The target is a DUF3303 domain-containing protein from an unclassified Nitrospirota bacterium, and the sequence used may be just one domain of it.

Target sequence: MSYLIETPHNEAECLRALDEQLAKGTEVLNNFYYGCKTGDHTGYAIVDVESEGQAKKLVPDFLLDKSIITEVSRFTPEMIRSFHQKAA

The starting design, a 93-residue helical minibinder: SREVERLQTLADAVLAAVELMGLPDSPETQRDIVVLIVGRVGEEFGPDNKPAQIQGVRLFRKAWAEGPASRRRLRQRYVDLRREVVARKRAAQ

Backbone model:
């Protein structure tokens, strides 16, 4: 299953986030995109793992409480119908 | 064909995203919009183009945080995109 991971943090937390990400593994670190150029320090990743619990393990521990993890698997007909019903 | 089906799915997802952006702000609505952005960018640029999908989410989060004017501009961009998808689908028939 595919999950979008968003890890909001600020400039002061950036080095710690990178250090903790690297400590989880170079492969884990390489999955994350950081937006430092625009002052947006949120780290983003889209990962294929077995569960949301597995996705949470990729997040720096101190950021987990403010992180957003969203399943972003392919659209199903059911999902599209549900979106239409909410909008009506 | 498979291509026509993909174009239909993309058009439906864009339409659903536009409709969801009219709902009251809630974490649930924002999550559904994020799902649609990732899916739509994946259909347009390839499901393995993670930087493009992530940039779409970043643009949405920024527009939402900046307030109603930025949200209206983003909604209008999606409306315009839906027109283009429908036009491309007609041209591909």
């Amino acid at each position: 299953m595919s999950y979008l991971i968003e890890t909001p943090h600020n400039e002061a937390e950036c080095l710690r986030a990178l250090d903790e990400q690297l400590a989880k593994g170079t492969e884990v670190l390489n999955n994350f995109y950081y937006g430092c150029k625009t002052g947006d320090h949120t780290g983003y990743a889209i990962v294929d793992v077995e569960s949301e619990g597995q996705a949470k393990k990729l997040v720096p521990d101190f950021l987990l409480d403010k992180s957003i993890i969203t399943e972003v698997s392919r659209f199903t007909p059911e999902m599209i119908r549900s979106f239409h019903q909410k909008a009506a | 064909s498979r291509e026509v089906e993909r174009l239909q799915t993309l058009a439906d997802a864009v339409l659903a995203a536009v409709e969801l952006m009219g709902l009251p702000d809630s974490p649930e609505t924002q999550r559904d919009i994020v799902v649609l952005i990732v899916g739509r960018v994946g259909e347009e640029f390839g499901p393995d183009n993670k930087p493009a999908q992530i940039q779409g989410v970043r643009l949405f989060r920024k527009a939402w945080a900046e307030g109603p004017a930025s949200r209206r501009r983003l909604r209008q961009r999606y409306v315009d995109l839906r027109r283009e998808v429908v036009a491309r689908k007609r041209a591909a028939q």

The site spans a strand surface around the target's L4, E6, Y44 and I46, with Y33 nearby, and a stretch from T70 through F75 into the helix carrying F83, H84 and K86. Nothing here is measured in a lab; every structure and outcome is computed. Replacements are always in the binder, and each round is compared with the current lead, initially the starting design.

Round 1 tries L23I/K50R/V57L. L23 rests on the target's K86 and A87, K50 hydrogen-bonds to the backbone of its I46, and V57 touches its L4 and Y44. Is this deleterious to binding?

Prediction: Yes, severely. The model cannot place the binder with confidence, so these seemingly conservative changes leave no contacts to interpret.

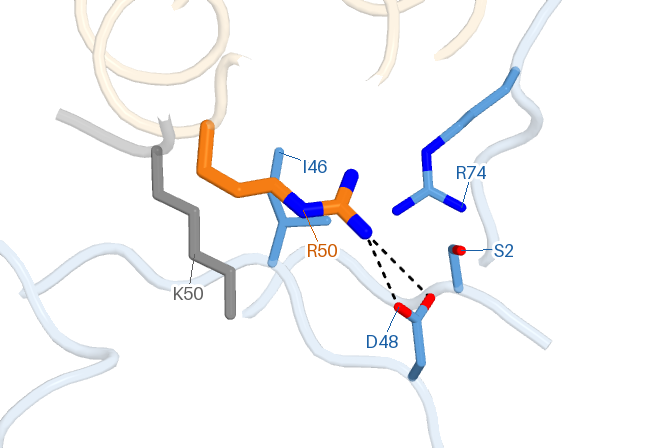
K50R near the target's I46 and D48, with the old side chain gray, the new one orange and target residues blue. Dashes in these pictures mark polar contacts in a single prediction; the discussion ignores those that don't recur across predictions.

Round 2 makes L36V/I54V/R58M. L36 lies against the target's F75 and F83, and I54 against its Y33, Y44, A45 and I46. R58 touches its Y44 and forms a salt bridge with its D40. Should this set be avoided?

Prediction: Yes, binding drops. V54 keeps its partners, but V36 has no lasting contact, M58 retains only Y44, and the binder shifts. A shorter reach and a lost charge are plausible causes.

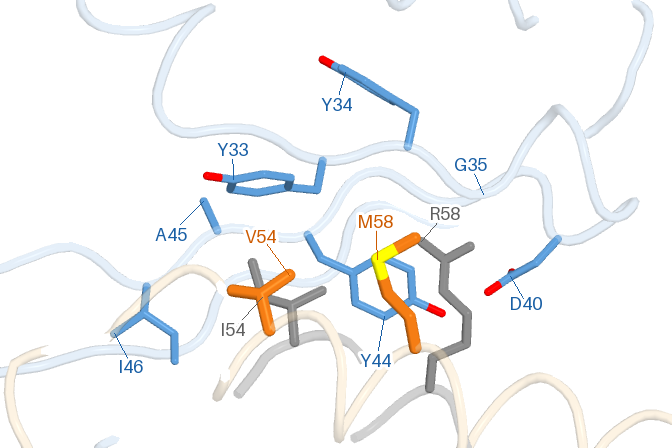
I54V and R58M with the target's Y33, D40, Y44 and I46.

Round 3 brings E3R/T9L/R58I. E3 has no stable target contact, T9 grazes the target's I80, and R58 meets its D40 and Y44. Which direction does binding move?

Prediction: Downward. R3 and L9 hold no partner, and I58 keeps Y44 but cannot pair with D40. As in round 2, the binder moves and its D32 separates from the target's K86, hinting that R58 helps position it.

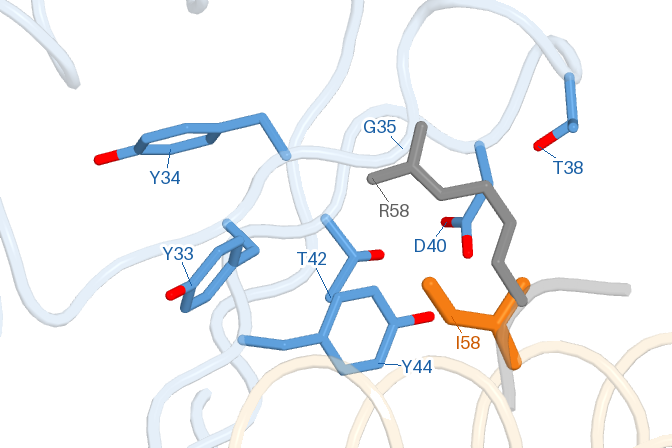
R58I beside the target's D40 and Y44.

Round 4 tests V14I/G22A/P51E. V14 and G22 make no lasting target contact, while P51, in helix 3, touches the target's Y33. Real talk, is this bad news for binding?

Prediction: No, good news: binding rises, and this becomes the current lead. E51 still touches Y33, and I14 and A22 stay off the target. Helix 1 gains contacts with the target's H84 and A87, though a few others lapse. Replacing glycine and proline may steady the helices, but no single replacement can take the credit.

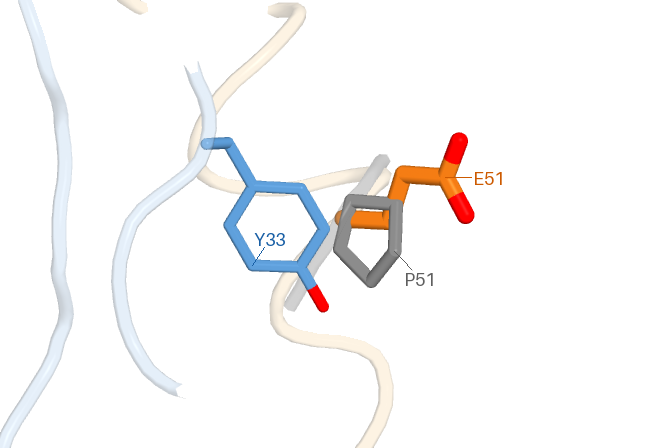
P51E next to the target's Y33.

Round 5 applies L15I/E51P. L15 leans on the target's H84, and E51 on its Y33. Is this a worse binder than the current lead?

Prediction: Yes, it binds worse. P51 keeps Y33, but I15 leaves H84, as do the binder's D12 and A16, and the pose changes. Either isoleucine's branching close to the backbone or the returning proline could be responsible.

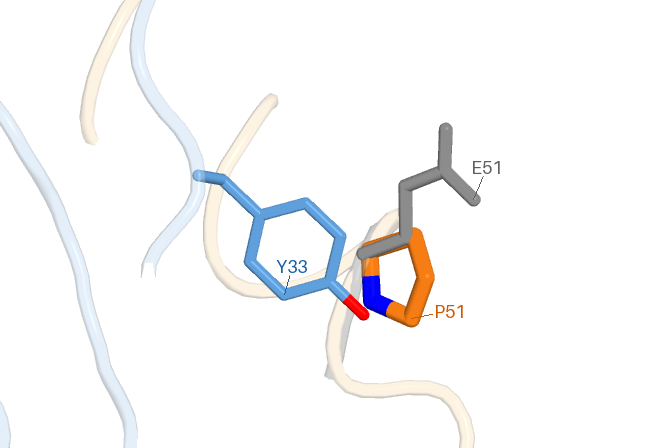
E51P next to the target's Y33.

Round 6 introduces A16Y/G42E/I54L. A16 sits against the target's H84, G42 has no regular partner, and I54 covers the target's patch around Y44. Is this deleterious to binding?

Prediction: Yes, strongly, and no reliable arrangement of the complex emerges. Tyrosine may not fit where alanine did, but that is a guess.

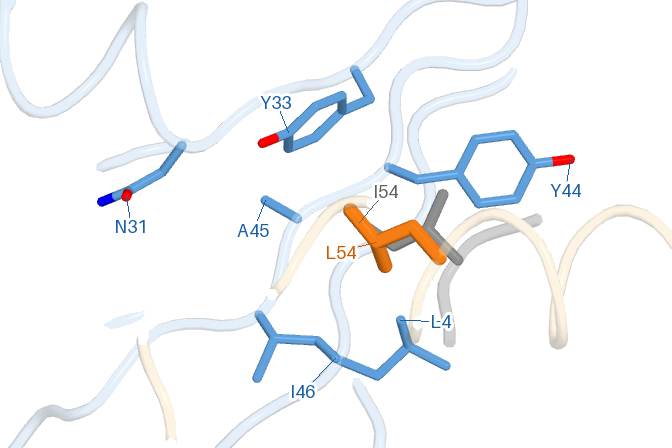
I54L among the target's Y33, Y44, A45 and I46.

Round 7 pairs D12V/I54M. D12 has a backbone hydrogen bond with the target's H84, and I54 sits on the Y44 patch. Should the pair be avoided?

Prediction: Yes, binding drops sharply. M54 touches the same residues, yet V12 disengages and its helix 1 neighbors lose the target's F75 and H84. Valine's poor helix-forming tendency or methionine's different shape might unseat that helix.

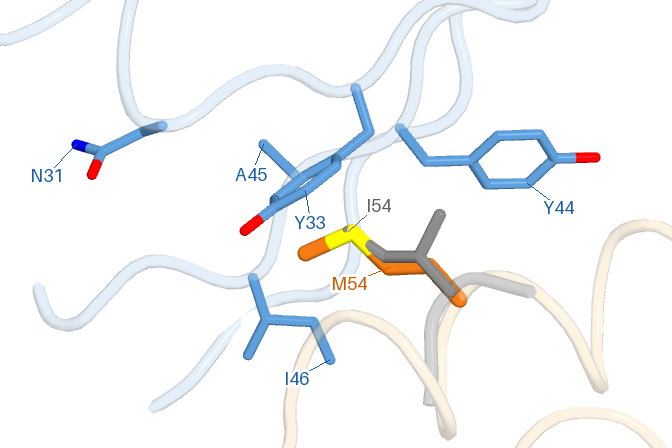
I54M among the target's Y33, Y44, A45 and I46.

Round 8 tries E28Y/Q53I. E28 has no settled contact, and Q53 rests on the target's I46. Which direction does binding move?

Prediction: Steeply downward. I53 keeps I46, while Y28 only brushes the target's F83, K86 and A87. Helix 2 gains contacts, but helix 1 loses ones with F75 and H84, apparently a poor trade.

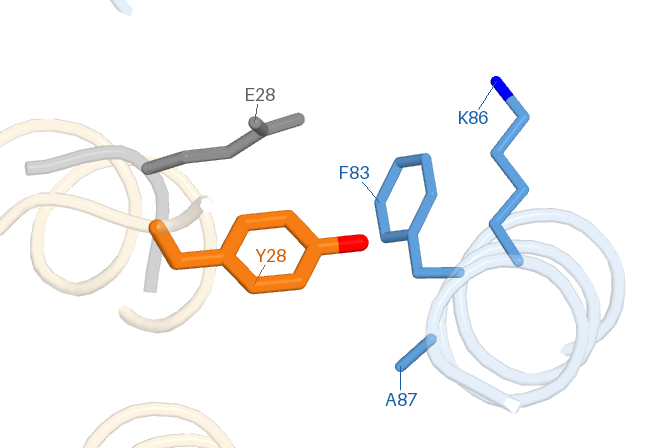
E28Y near the target's F83, K86 and A87, with the old binder laid onto the new pose.

Round 9 makes D32E/R58L/R61N. D32, R58 and R61 form salt bridges with the target's K86, D40 and E6 respectively, and D32 and R58 also touch its F83 and Y44. Real talk, is this bad news for binding?

Prediction: Yes, binding suffers badly. E32 loses its partners despite keeping its charge, L58 retains just Y44, and N61 offers E6 only a hydrogen bond. The binder's K50 newly pairs with the target's D48, but that seemingly cannot replace the lost charge pairs.

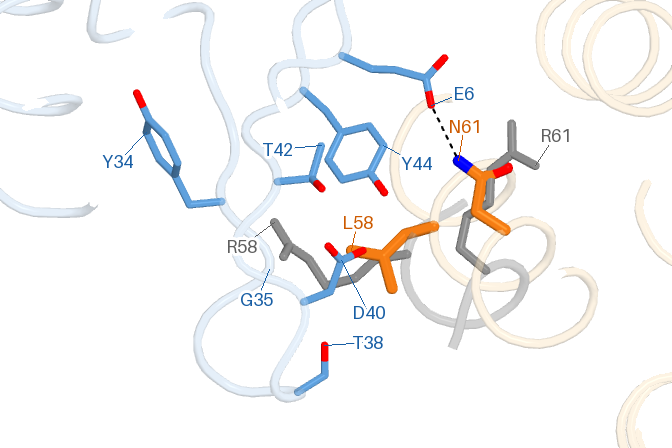
R58L and R61N with the target's E6, D40 and Y44.

Round 10 tests V57F/R58L. V57 touches the target's L4 and Y44, and R58 its Y44 and D40. Is this a worse binder than the current lead?

Prediction: Yes, it binds far worse, with no trustworthy pose. Leucine at 57 accompanied a similar result in round 1, so space there may be tight, though R58 is lost here too.

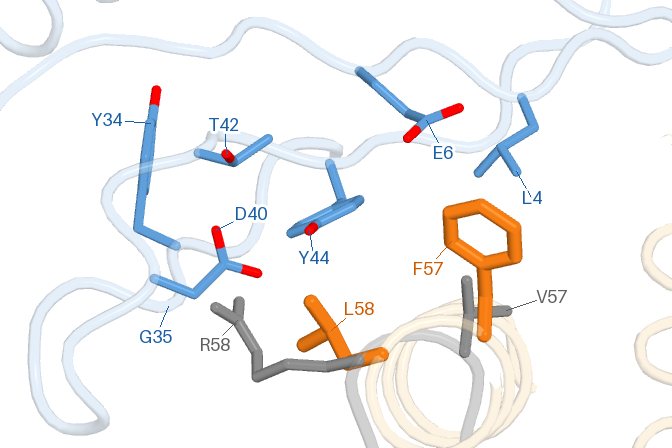
V57F and R58L with the target's L4, D40 and Y44.

Round 11 brings L15Q/V35K/G39I. L15 touches the target's H84, V35 touches its F83, and G39 skims its F75. Is this deleterious to binding?

Prediction: No, it is about neutral, and the current lead stays. Q15 keeps H84, K35 reaches the target's T70, F75 and F83, and I39 settles on F75, which the binder's A13 leaves. Lysine's long carbon chain can lie along aromatic rings, but gains and losses may cancel.

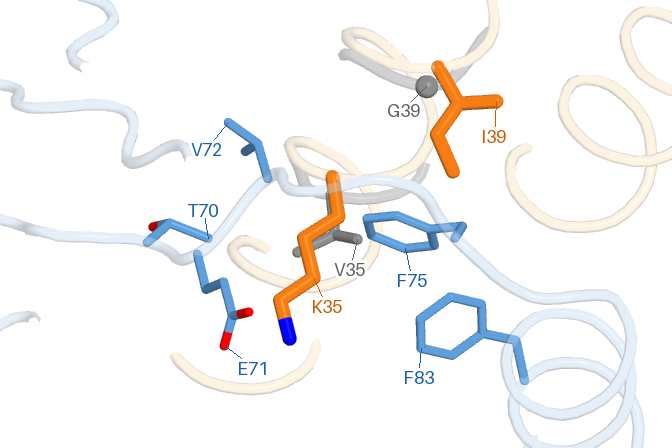
V35K and G39I with the target's T70, F75 and F83.

Round 12 applies D32N/V35F. Both old residues touch the target's F83, and D32 also pairs with its K86. Should this be avoided?

Prediction: Yes, binding plunges. N32 holds no partner, F35 moves to the target's V72, S73 and F75, and the repositioned binder loses helix 1 contacts with F75 and H84. The missing charge and the bulky ring are both suspects.

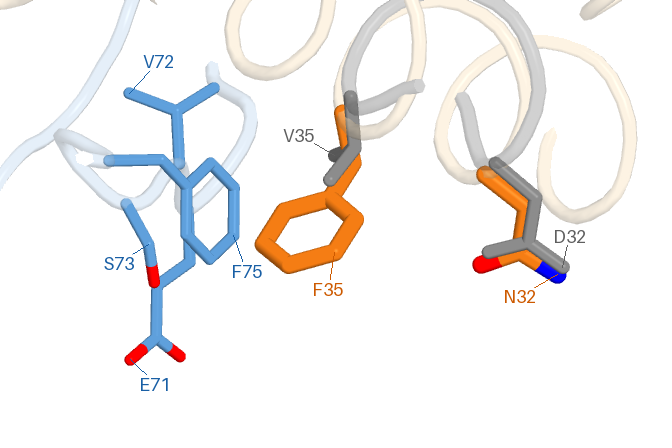
V35F and D32N with the target's V72, S73 and F75, the old binder laid onto the new pose.

Round 13 introduces R82H/R83D in the binder's helix 4, where neither arginine has a lasting target contact. Which direction does binding move?

Prediction: Upward, making this the current lead. The new residues also stay off the target, so contacts do not explain the gain. Reduced positive charge might help indirectly.

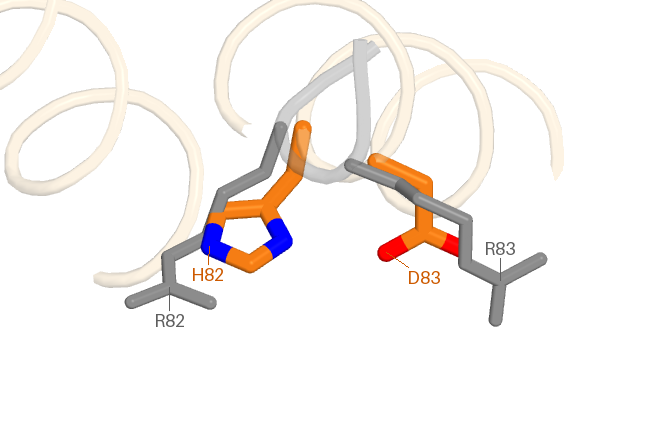
R82H and R83D, with no target residue close enough to be drawn.

Round 14 tries T9N/R40I/K89A. T9 grazes the target's F75, P77 and I80, and K89 has no stable partner. The binder's R40 hydrogen-bonds to the F75 backbone and lies against the target's R74, another positive residue. Real talk, is this bad news for binding?

Prediction: No, binding rises, and this becomes the current lead. I40 nestles against F75, N9 lightly touches P77 and I80, and A89 stays off the target. Trading repulsion for hydrophobic contact is a likely reason, although R40I is not tested alone.

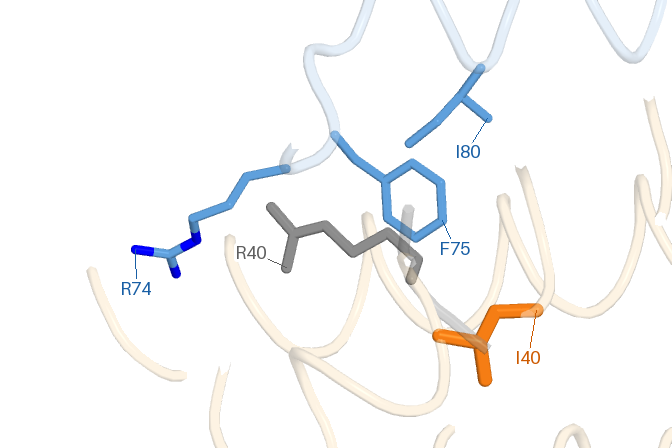
R40I with the target's R74, F75 and I80.

Round 15 makes L36W/I54F/R61N. L36 touches the target's F75 and F83, I54 covers the Y44 patch, and R61 pairs with the target's E6. Is this a worse binder than the current lead?

Prediction: Yes, it binds much worse. W36 swaps F75 for the target's M79 and I80, F54 adds its L4, and N61 has only a hydrogen bond to E6. The binder's A16 and E19 lose H84, perhaps because the larger rings disturb the fit.

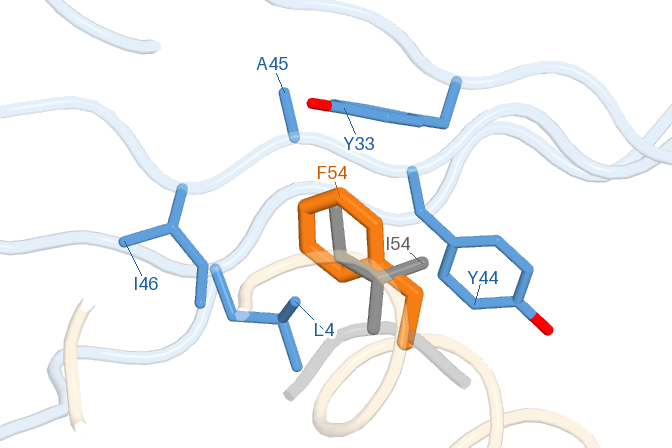
I54F among the target's L4, Y33, Y44 and I46.

Round 16 tests D32V/K50W/I54M. D32 meets the target's F83 and K86, K50 touches its I46 and hydrogen-bonds to that backbone, and I54 sits on the Y44 patch. Is this deleterious to binding?

Prediction: Yes, severely. M54 keeps its partners, V32 keeps F83 and W50 keeps I46, but the salt bridge and hydrogen bond disappear. Nonpolar contact seems a poor substitute, though methionine may share the blame.

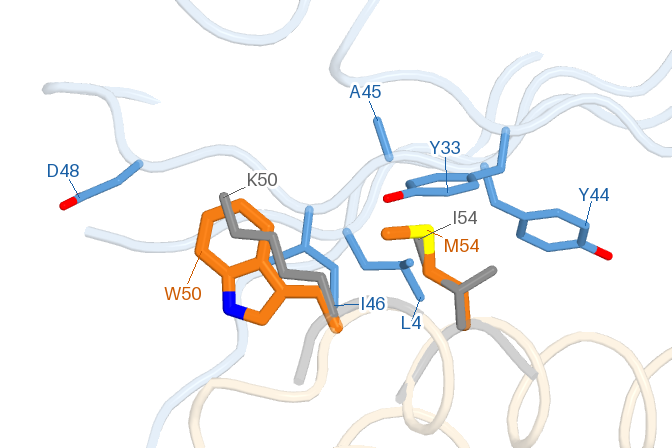
K50W and I54M with the target's Y33, Y44, I46 and D48.

The best design is the one from round 14, carrying T9N/V14I/G22A/R40I/P51E/R82H/R83D/K89A. It has a confidently modelled interface and is predicted to bind far better than the start.

Final sequence: SREVERLQNLADAILAAVELMALPDSPETQRDIVVLIVGIVGEEFGPDNKEAQIQGVRLFRKAWAEGPASRRRLRQRYVDLHDEVVARARAAQ

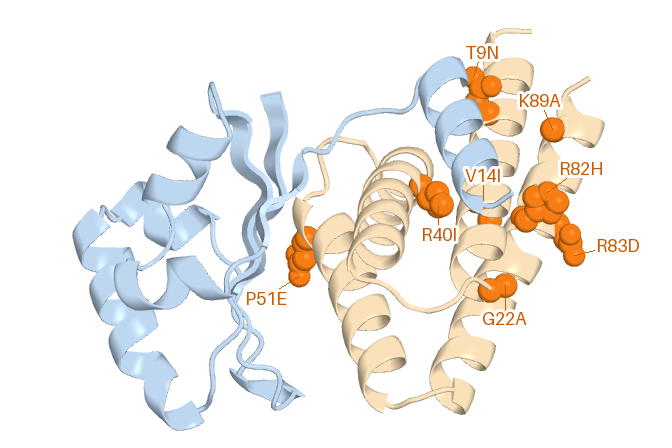
The final complex, with the target pale blue, the binder pale orange and side chains that differ from the start as orange spheres.

So what does this target want? Replacements always come in groups, so the lessons for single positions are inferences. On the target's strand surface, the predictions favor the binder's I54 across the Y44 patch, a compact V57 on L4, K50 at the I46 backbone, R61 opposite E6, and R58 over Y44, although R58's salt bridge to D40 is absent from the final model.

Around the target's F75 and F83, they favor mid-sized aliphatic side chains, as in the binder's V35, L36 and I40, with a short acidic D32 facing K86. Near the target's R74, they favor an uncharged residue at binder position 40, with the binder's E43 supplying a salt bridge. Helix 1 should stay against the target's H84 through D12, L15, A16 and E19, though glutamine appears tolerable at 15.

The predictions argue against replacing the binder's D32, I54 or R58, even with close relatives, and against adding bulky aromatics at the interface. They favor keeping this fit and exploring its edges, the helix backbone and charges away from the target.